Reading a nanobody interface on a Bacillaceae post-transcriptional regulator

The target is a post-transcriptional regulator from Bacillaceae, or possibly one domain of it. The site is mostly helical, with hydrophobic side chains among polar ones and several acidic residues in the adjoining loops.

Target sequence: MEQAVSRTSRRLVEPAMRSKMEEFRLFGYEEVTEEIVWQFLQQKKWKNRKIEELKLYELVNDILAVKISEVMNFMTIEVFKNDRSKKGLEDISDLL

Starting nanobody (VHH): QWQLVESGGGLVQAGGSLRLSCTASGFTYPIFVMGWYRQTAGNEREWVALIIAGRLTHYADSVKGRFTISRDNAKNTVYLQMNSLKPEDTAVYYCTARTIDSSFRTHQYWGQGTPVTVSS

This is the structural model for those sequences.
């Protein structure tokens, strides 16, 4: 998986990510890791954006705006995406 | 070091019930998916029932209303209650778990498989 955000940018926005992760833990979503949230952001929120064009405040805003429902939907799609059969795709059609 | 310990399979008459269990231990990273796939001879494994992030349950259409997946809050254990079993449910049932490591790689793990035979 290509990194969408530089190491320097990740370090600068880490307090925002920590805050989001604490929010998820408070609501009992301990299985949702920082790594999963980064994958969601890179594959869904930032997939059509050039990282060099994203300003720091945009990264922070996007991190803070992540909803648990978006991450859960992303995880569901990714779980069934790896099932290469048509059956797997058909089984999640009403989730798309 | 990681383990997925399965139990609960066997031979049962059509219309009967079985309860599978799977306990996960020794994982370095949090498990974000647990559940079961099943496999018949000559075919690929197909998903049966999954719990995502400990919360979202999903069922294959062929088992909806007959199978129930649940989690023991105090343990990394999930259960599959299989009711109204049909001969078509005959398969080897594999417990599965998925994690994401610190390098953002997804890993999928499999139990040894639990044979379930439903006779008519």
């Amino acid at each position: 998986m290509e990194q969408a955000v530089s190491r320097t940018s990740r370090r600068l926005v880490e307090p925002a990510m920590r805050s989001k992760m604490e929010e998820f833990r408070l609501f009992g979503y301990e299985e949702v890791t920082e790594e999963i949230v980064w994958q969601f952001l890179q594959q869904k929120k930032w997939k059509n954006r050039k990282i060099e064009e994203l300003k720091l405040y945009e990264l922070v805003n996007d991190i803070l705006a992540v909803k648990i429902s978006e991450v859960m939907n992303f995880m569901t799609i990714e779980v069934f995406k790896n099932d290469r059969s048509k059956k797997g795709l058909e089984d999640i059609s009403d989730l798309l | 070091q990681w383990q997925l310990v399965e139990s609960g399979g066997g031979l049962v008459q059509a219309g009967g019930s079985l309860r599978l269990s799977c306990t996960a231990s020794g994982f370095t990273y949090p498990i974000f998916v647990m559940g079961w796939y099943r496999q018949t001879a000559g075919n690929e494994r197909e998903w049966v029932a999954l719990i995502i992030a400990g919360r979202l349950t999903h069922y294959a259409d062929s088992v909806k209303g007959r199978f129930t997946i649940s989690r023991d809050n105090a343990k990394n254990t999930v259960y599959l209650q299989m009711n109204s079993l049909k001969p078509e449910d005959t398969a080897v049932y594999y417990c599965t778990a998925r994690t994401i490591d610190s390098s953002f790689r997804t890993h999928q793990y499999w139990g040894q498989g639990t044979p379930v035979t439903v006779s008519s």

All structures and outcomes here come from computation, and none has been measured. Numbering runs sequentially along each chain, without an antibody scheme. Mutations are always in the binder, and each round makes them in the parent, meaning the best design so far.

1. We begin with A53L+R98Y+I100V+F104G. In CDR2, A53 touches target M72; in CDR3, R98 packs against target V79 and hydrogen-bonds to its backbone, I100 meets target I36, and F104 covers target E35, W38 and Q39. What the set produces is tighter predicted binding, and it becomes the parent. L53 adds target E31, V32 and I68, Y98 and V100 retain the old packing, and G104 makes little contact. Leucine plausibly fills space that alanine leaves empty, though no single mutation can take the credit.

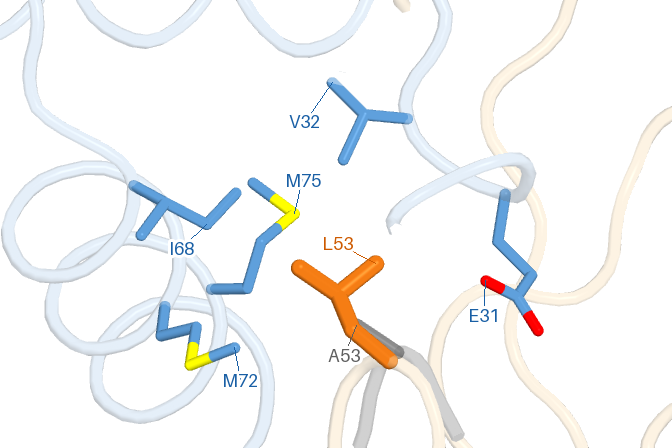
A53L beside target E31, V32, I68, M72 and M75, with the old side chain gray, the new one orange and target residues blue. Here and below, any dashes link polar atoms that lie close in one sampled model; the text goes by what most predictions agree on, which may be fewer bonds.

2. V33A trims a CDR1 residue resting on target V79. In silico, affinity improves greatly over the parent, and the mutation is carried forward. A33 only grazes V79, but binder F32 now reaches it, and binder E46 meets target K87. Removing a branched side chain may let its neighbors settle closer.

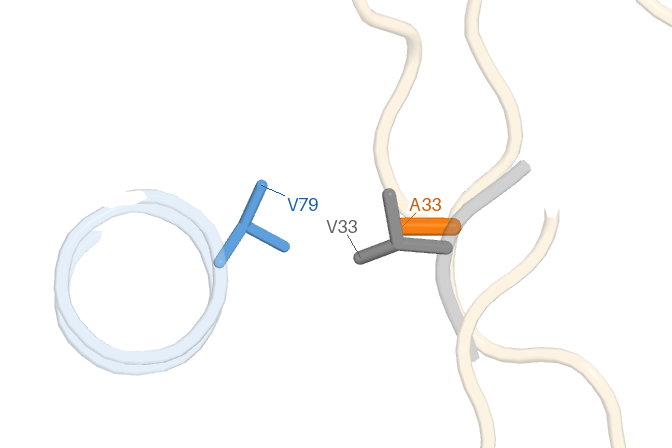
V33A beside target V79.

3. F32I+L50I alters F32, which lies on target M75 and V79, and CDR2's L50, on target V79 and F80. Predicted binding deteriorates sharply versus the parent. I32 keeps M75 but trades V79 for target E31, while I50 keeps both partners. The lost ring or the altered branching could be responsible.

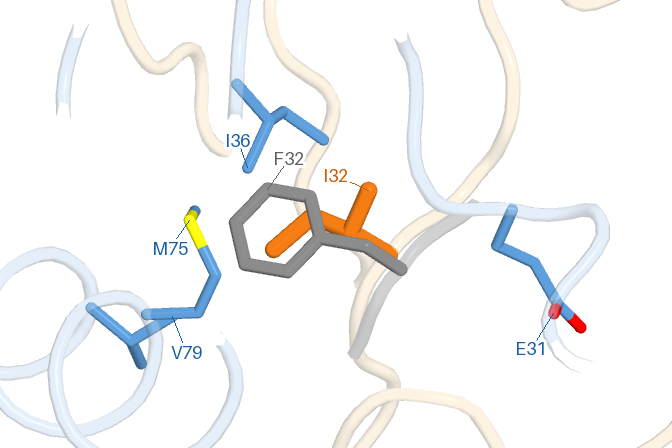
F32I with target E31, I36, M75 and V79.

4. L50Q puts an amide in place of the leucine against target V79 and F80. What it produces is much weaker predicted binding. Q50 keeps F80 and hydrogen-bonds to target K86, but leaves V79. The new bond probably cannot repay the cost of placing a polar group against a hydrophobic patch.

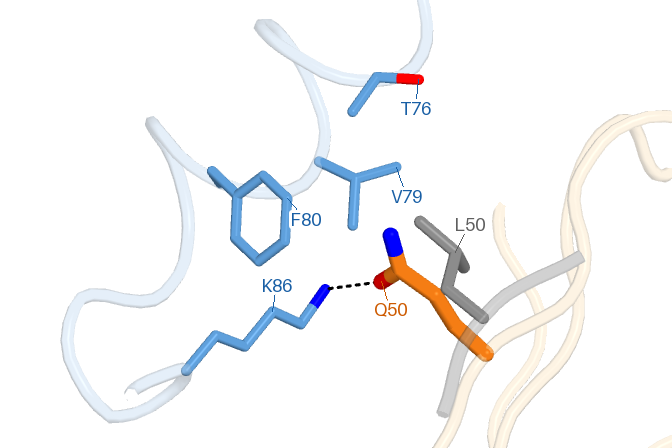
L50Q with target T76, V79, F80 and K86.

5. P30S+F32Y+L56M+H58Y spans CDR1 and CDR2. P30 touches target E31 and T33, F32 target M75 and V79, and L56 target M72; H58 hydrogen-bonds to target T76 and touches target I92. In silico, affinity declines steeply. S30 scarcely reaches T33, Y32 adds target I36, M56 keeps M72, and Y58 keeps the bond but loses I92. Lost packing at 30 or 58 may contribute.

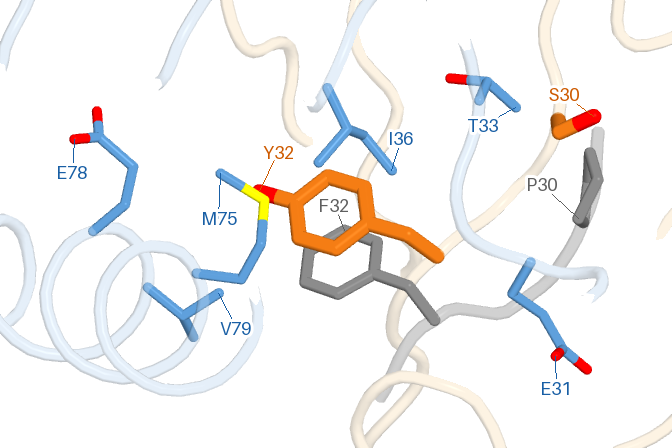
F32Y and P30S with target E31, T33, I36, M75, E78 and V79.

6. P30D+L53F replaces the proline on target E31 and T33 and the leucine nestled among target Y29, E31, V32, I68, M72 and M75. Modelled binding deteriorates greatly. D30 makes little contact, and F53 exchanges Y29 and I68 for target I36 and V71. Aspartate may be repelled by the acidic loop, and the ring may fit the hollow less well.

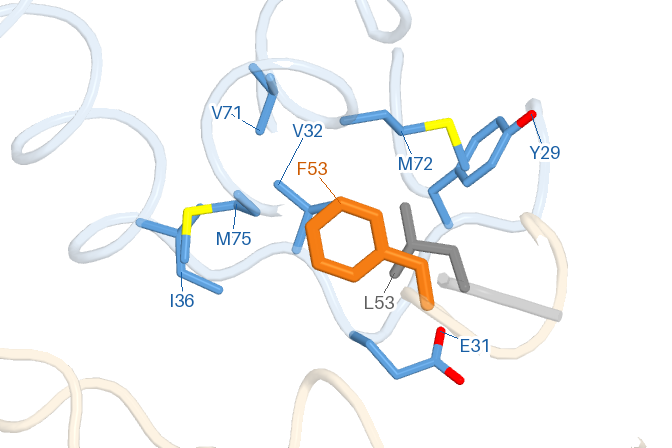
L53F with target Y29, E31, V32, I36, V71, M72 and M75.

7. Y59G removes a CDR2 side chain that only brushes target G88 and D91. What results is essentially unaltered predicted binding, so the parent stays. G59 has no lasting contact, suggesting that the ring contributes little to the interface.

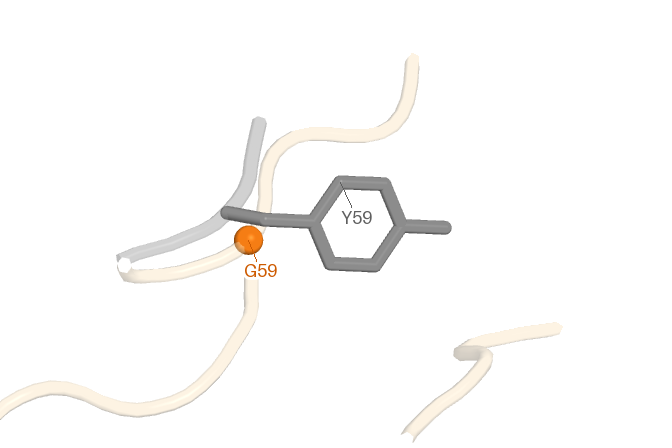
Y59G, with no target residue near enough to draw.

8. P30R puts a positive charge where proline meets target E31 and T33. In silico, affinity declines relative to the parent. R30 keeps E31 and hydrogen-bonds to the backbone of target E30, but loses T33. Even beside an acidic loop, proline's compact shape or rigidity seems worth more than a complementary charge.

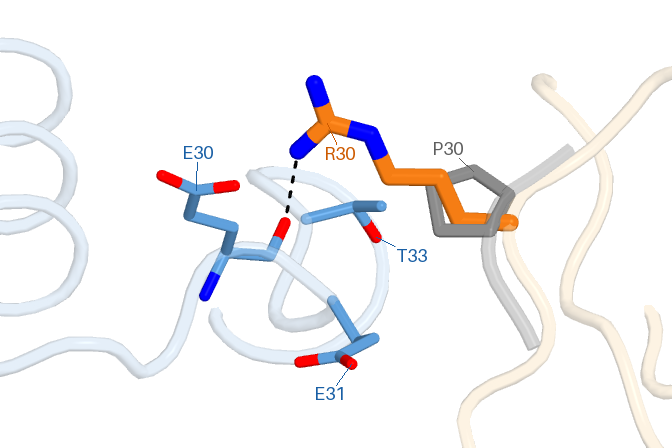
P30R with target E30, E31 and T33.

9. T106V, in CDR3, swaps a hydroxyl for a methyl on a residue that hydrogen-bonds to target E78. Predicted binding holds steady, and the parent is retained. V106 merely skims E78. The bond is probably worth little, as is common when water can substitute for the partner.

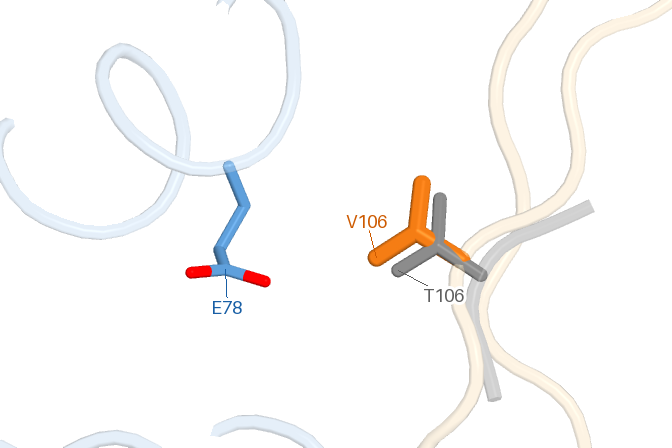
T106V beside target E78.

10. I52V+H58Y+Y98W+V100I changes CDR2's I52 on target M72 and M75, H58 on target T76 and I92, Y98 on target V79, and V100 on target E35 and I36. What the combination produces is weaker predicted binding. The pose shifts: V52 trades M72 for T76, I100 moves to target Q39, and Y58 and W98 keep their partners. With the whole binder displaced, the cause is hard to assign.

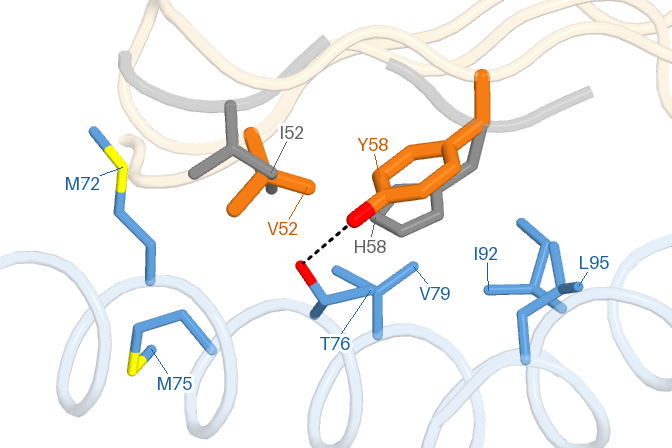
I52V and H58Y with target M72, M75, T76, V79, I92 and L95.

11. H58Y now comes alone, replacing the histidine that hydrogen-bonds to target T76 and leans on target I92. In silico, affinity falls far below the parent's. Y58 preserves the bond but loses I92, while binder I52 leaves target M72 and binder L53 leaves target I68 and M75. The larger ring appears to unsettle packing along CDR2, and could account for much of the loss in rounds 5 and 10.

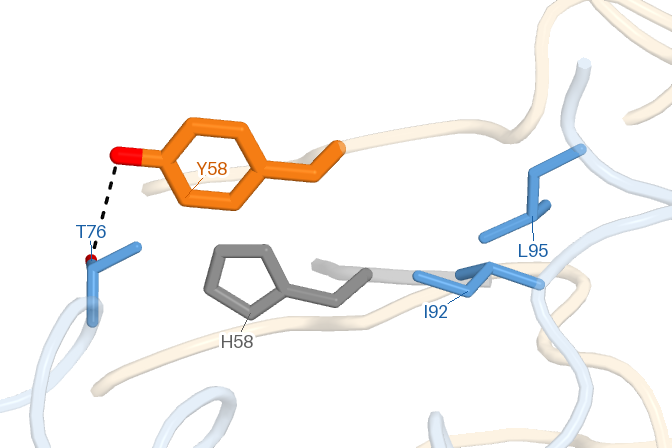
H58Y with target T76, I92 and L95.

12. F32Y+V100I+G104L+H107K changes F32 on target M75 and V79, V100 on target E35 and I36, G104 just brushing target E35 and Q39, and H107, which has no stable partner. Computed binding deteriorates sharply. Y32 trades V79 for I36, I100 adds Q39, and K107 stays free. L104 meets target E35 and W38, its backbone bonding to Q39. Despite these contacts, extra CDR3 bulk may spoil the overall fit.

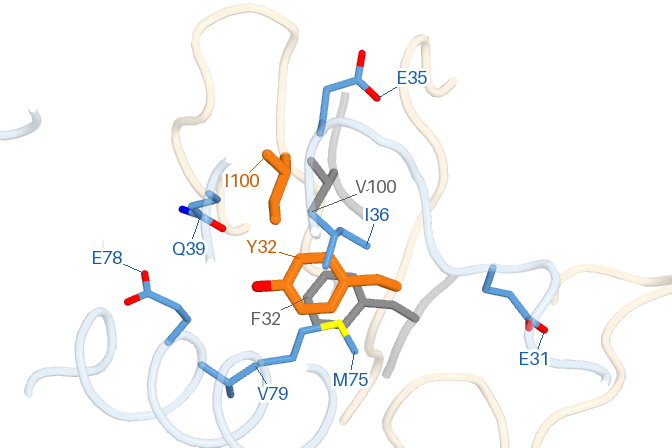
F32Y and V100I with target E31, E35, I36, Q39, M75, E78 and V79.

13. L53E+R55Y+Y59P+G104L replaces L53 in its hollow by target I68 and M72, R55 on target Y29 and M72, and the lightly engaged Y59 and G104. What this produces is far weaker predicted binding. No reliable pose emerges, so new contacts cannot be read. A carboxylate among hydrophobic residues and near target E31 is one plausible cause; backbone strain from proline is another.

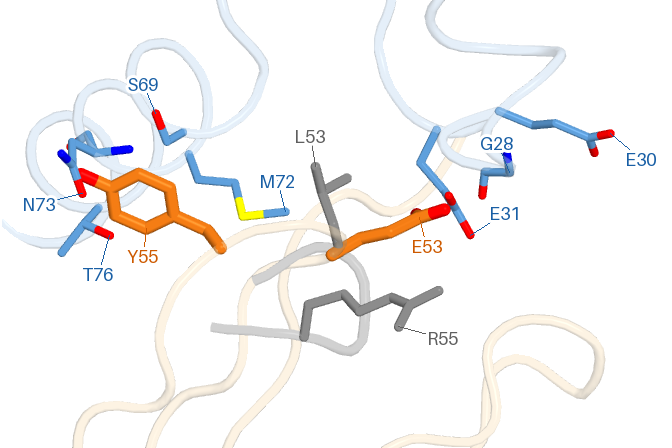
L53E and R55Y, laid onto the parent's pose, with target G28, E30, E31, S69, M72, N73 and T76.

14. P30G+I52V+L56Y+Y98W alters P30 on target E31 and T33, I52 on target M72 and M75, L56 on M72, and Y98 on target V79. In silico, affinity drops steeply. G30 loses contact and V52 touches only target T76, although Y56 adds a hydrogen bond to target Y29 and W98 keeps V79. Thinner packing at 30 and 52 is a reasonable suspect.

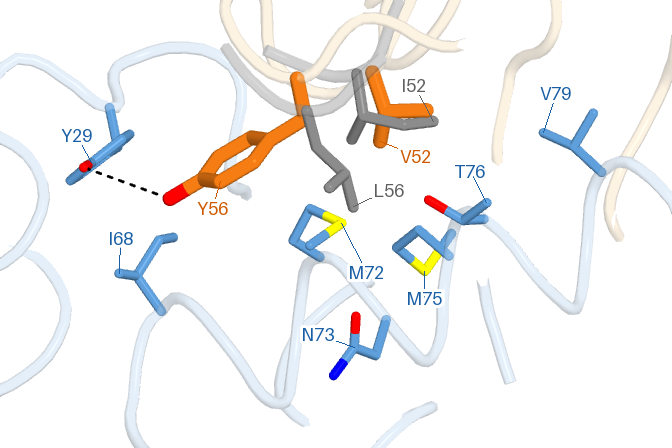
L56Y and I52V with target Y29, I68, M72, N73, M75, T76 and V79.

15. F32Y+G104V changes the ring on target M75 and V79 and the glycine near target E35 and Q39. Predicted binding deteriorates versus the parent. Y32 adds target I36, and V104 packs against Q39 and bonds to it through the backbone. However, binder I52 loses target M72 and binder L53 loses target I68, so the gains may come at CDR2's expense.

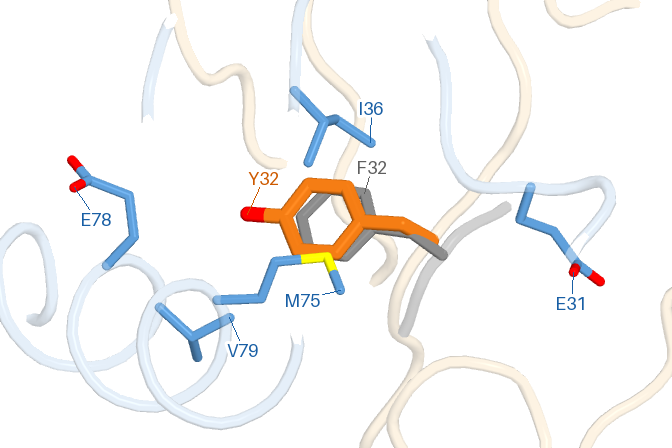
F32Y with target E31, I36, M75, E78 and V79.

16. F32Y+L56F+V100T+H107R changes F32 on target M75 and V79, L56 on target M72, V100 on target E35 and I36, and the unengaged H107. What it produces is roughly unaltered predicted binding, and the parent stays. Y32 adds I36, F56 and T100 keep their partners, and R107 remains free, while binder H58 loses its bond to target T76. The mutations may be individually mild, or may cancel.

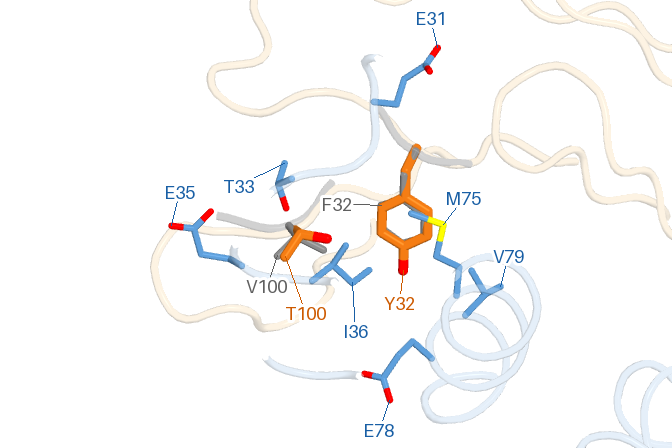
F32Y and V100T with target E31, T33, E35, I36, M75, E78 and V79.

17. F32Y+T106H alters F32 on target M75 and V79 and the threonine bonded to target E78. In silico, affinity improves over the parent, and both mutations are carried forward. Y32 lies on target I36 and M75. H106 packs against I36 and E78 and hydrogen-bonds to target Q39, as does the backbone of binder G104. Histidine may help by bridging these helical segments, but neither mutation is tested alone.

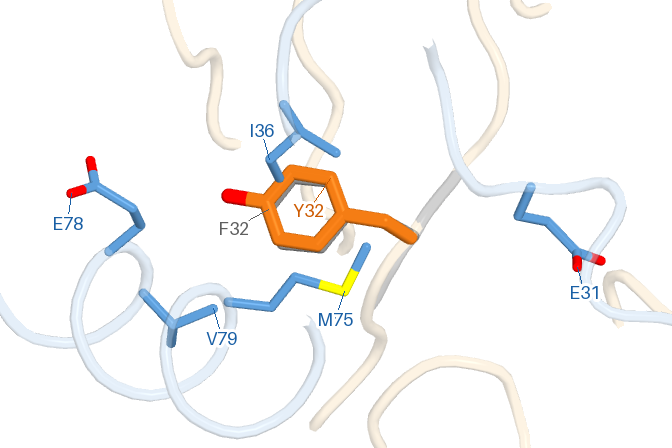
F32Y among target E31, I36, M75, E78 and V79.

18. H58T shortens the residue that packs against and hydrogen-bonds to target T76. Modelled binding deteriorates greatly versus the new parent. T58 makes no lasting contact, and the binder's framework W47 loses target G88 and D91. With tyrosine apparently too large and threonine too short, this position seems to demand a particular reach.

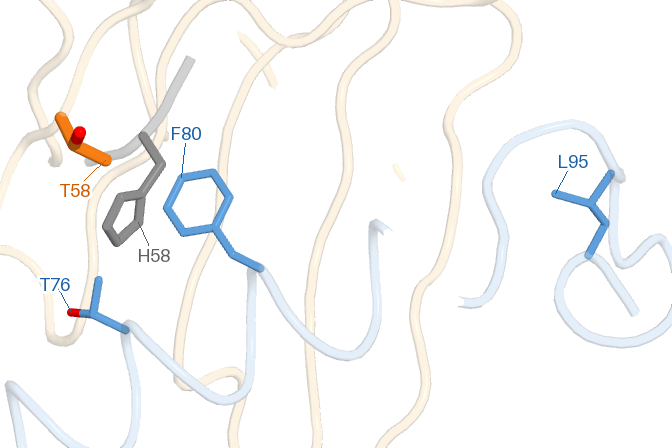
H58T with target T76, F80 and L95.

19. I52S puts a small polar residue where isoleucine rests on target M72 and M75. What it produces is much weaker predicted binding. The variant cannot be placed with confidence, so its contacts are unknown, but losing hydrophobic cover for the methionines is a likely cause.

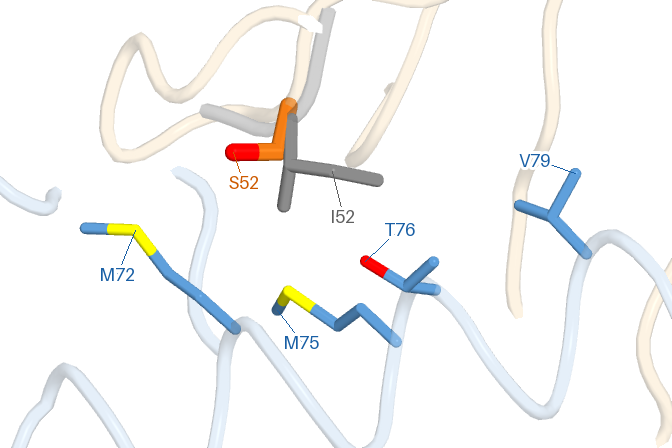
I52S, laid onto the parent's pose, with target M72, M75, T76 and V79.

The best design overall comes from round 17. It carries F32Y+V33A+A53L+R98Y+I100V+F104G+T106H, has a confidently modelled interface, and is predicted to bind far better than the start.

Final sequence: QWQLVESGGGLVQAGGSLRLSCTASGFTYPIYAMGWYRQTAGNEREWVALIILGRLTHYADSVKGRFTISRDNAKNTVYLQMNSLKPEDTAVYYCTAYTVDSSGRHHQYWGQGTPVTVSS

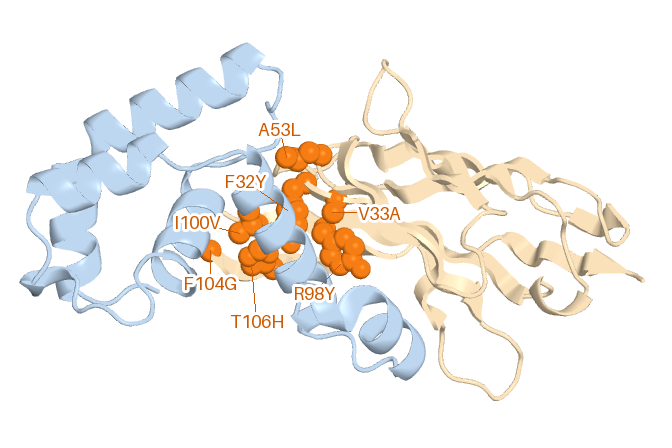
The final complex, with the target pale blue, the binder pale orange and side chains that differ from the start as orange spheres.

For this target, the predictions favor a closely fitted, hydrophobic CDR2 against the helix bearing target M72, M75, V79 and F80. Binder L50 covers V79 and F80, I52 covers the methionines, and L53 fills the hollow toward target V32 and I68. At binder position 58, histidine hydrogen-bonded to target T76 is strongly preferred to tyrosine or threonine. From the framework, W47 rests on target F80 and I92, Y37 bonds to target D83, and R71 forms a salt bridge with target E31, though none is varied.

In CDR1, the predictions favor proline at 30 and a small alanine at 33, probably with an aromatic ring at 32. In CDR3, the favored combination is Y98 on target V79, V100 on target I36, glycine at 104 and H106 reaching target Q39, with support only from grouped mutations. They argue against polar residues at 50 and 52 and, less directly, against a ring or negative charge at 53 and added bulk at 104. A new hydrogen bond or contact is generally not expected to pay off if it loosens the packing of CDR2.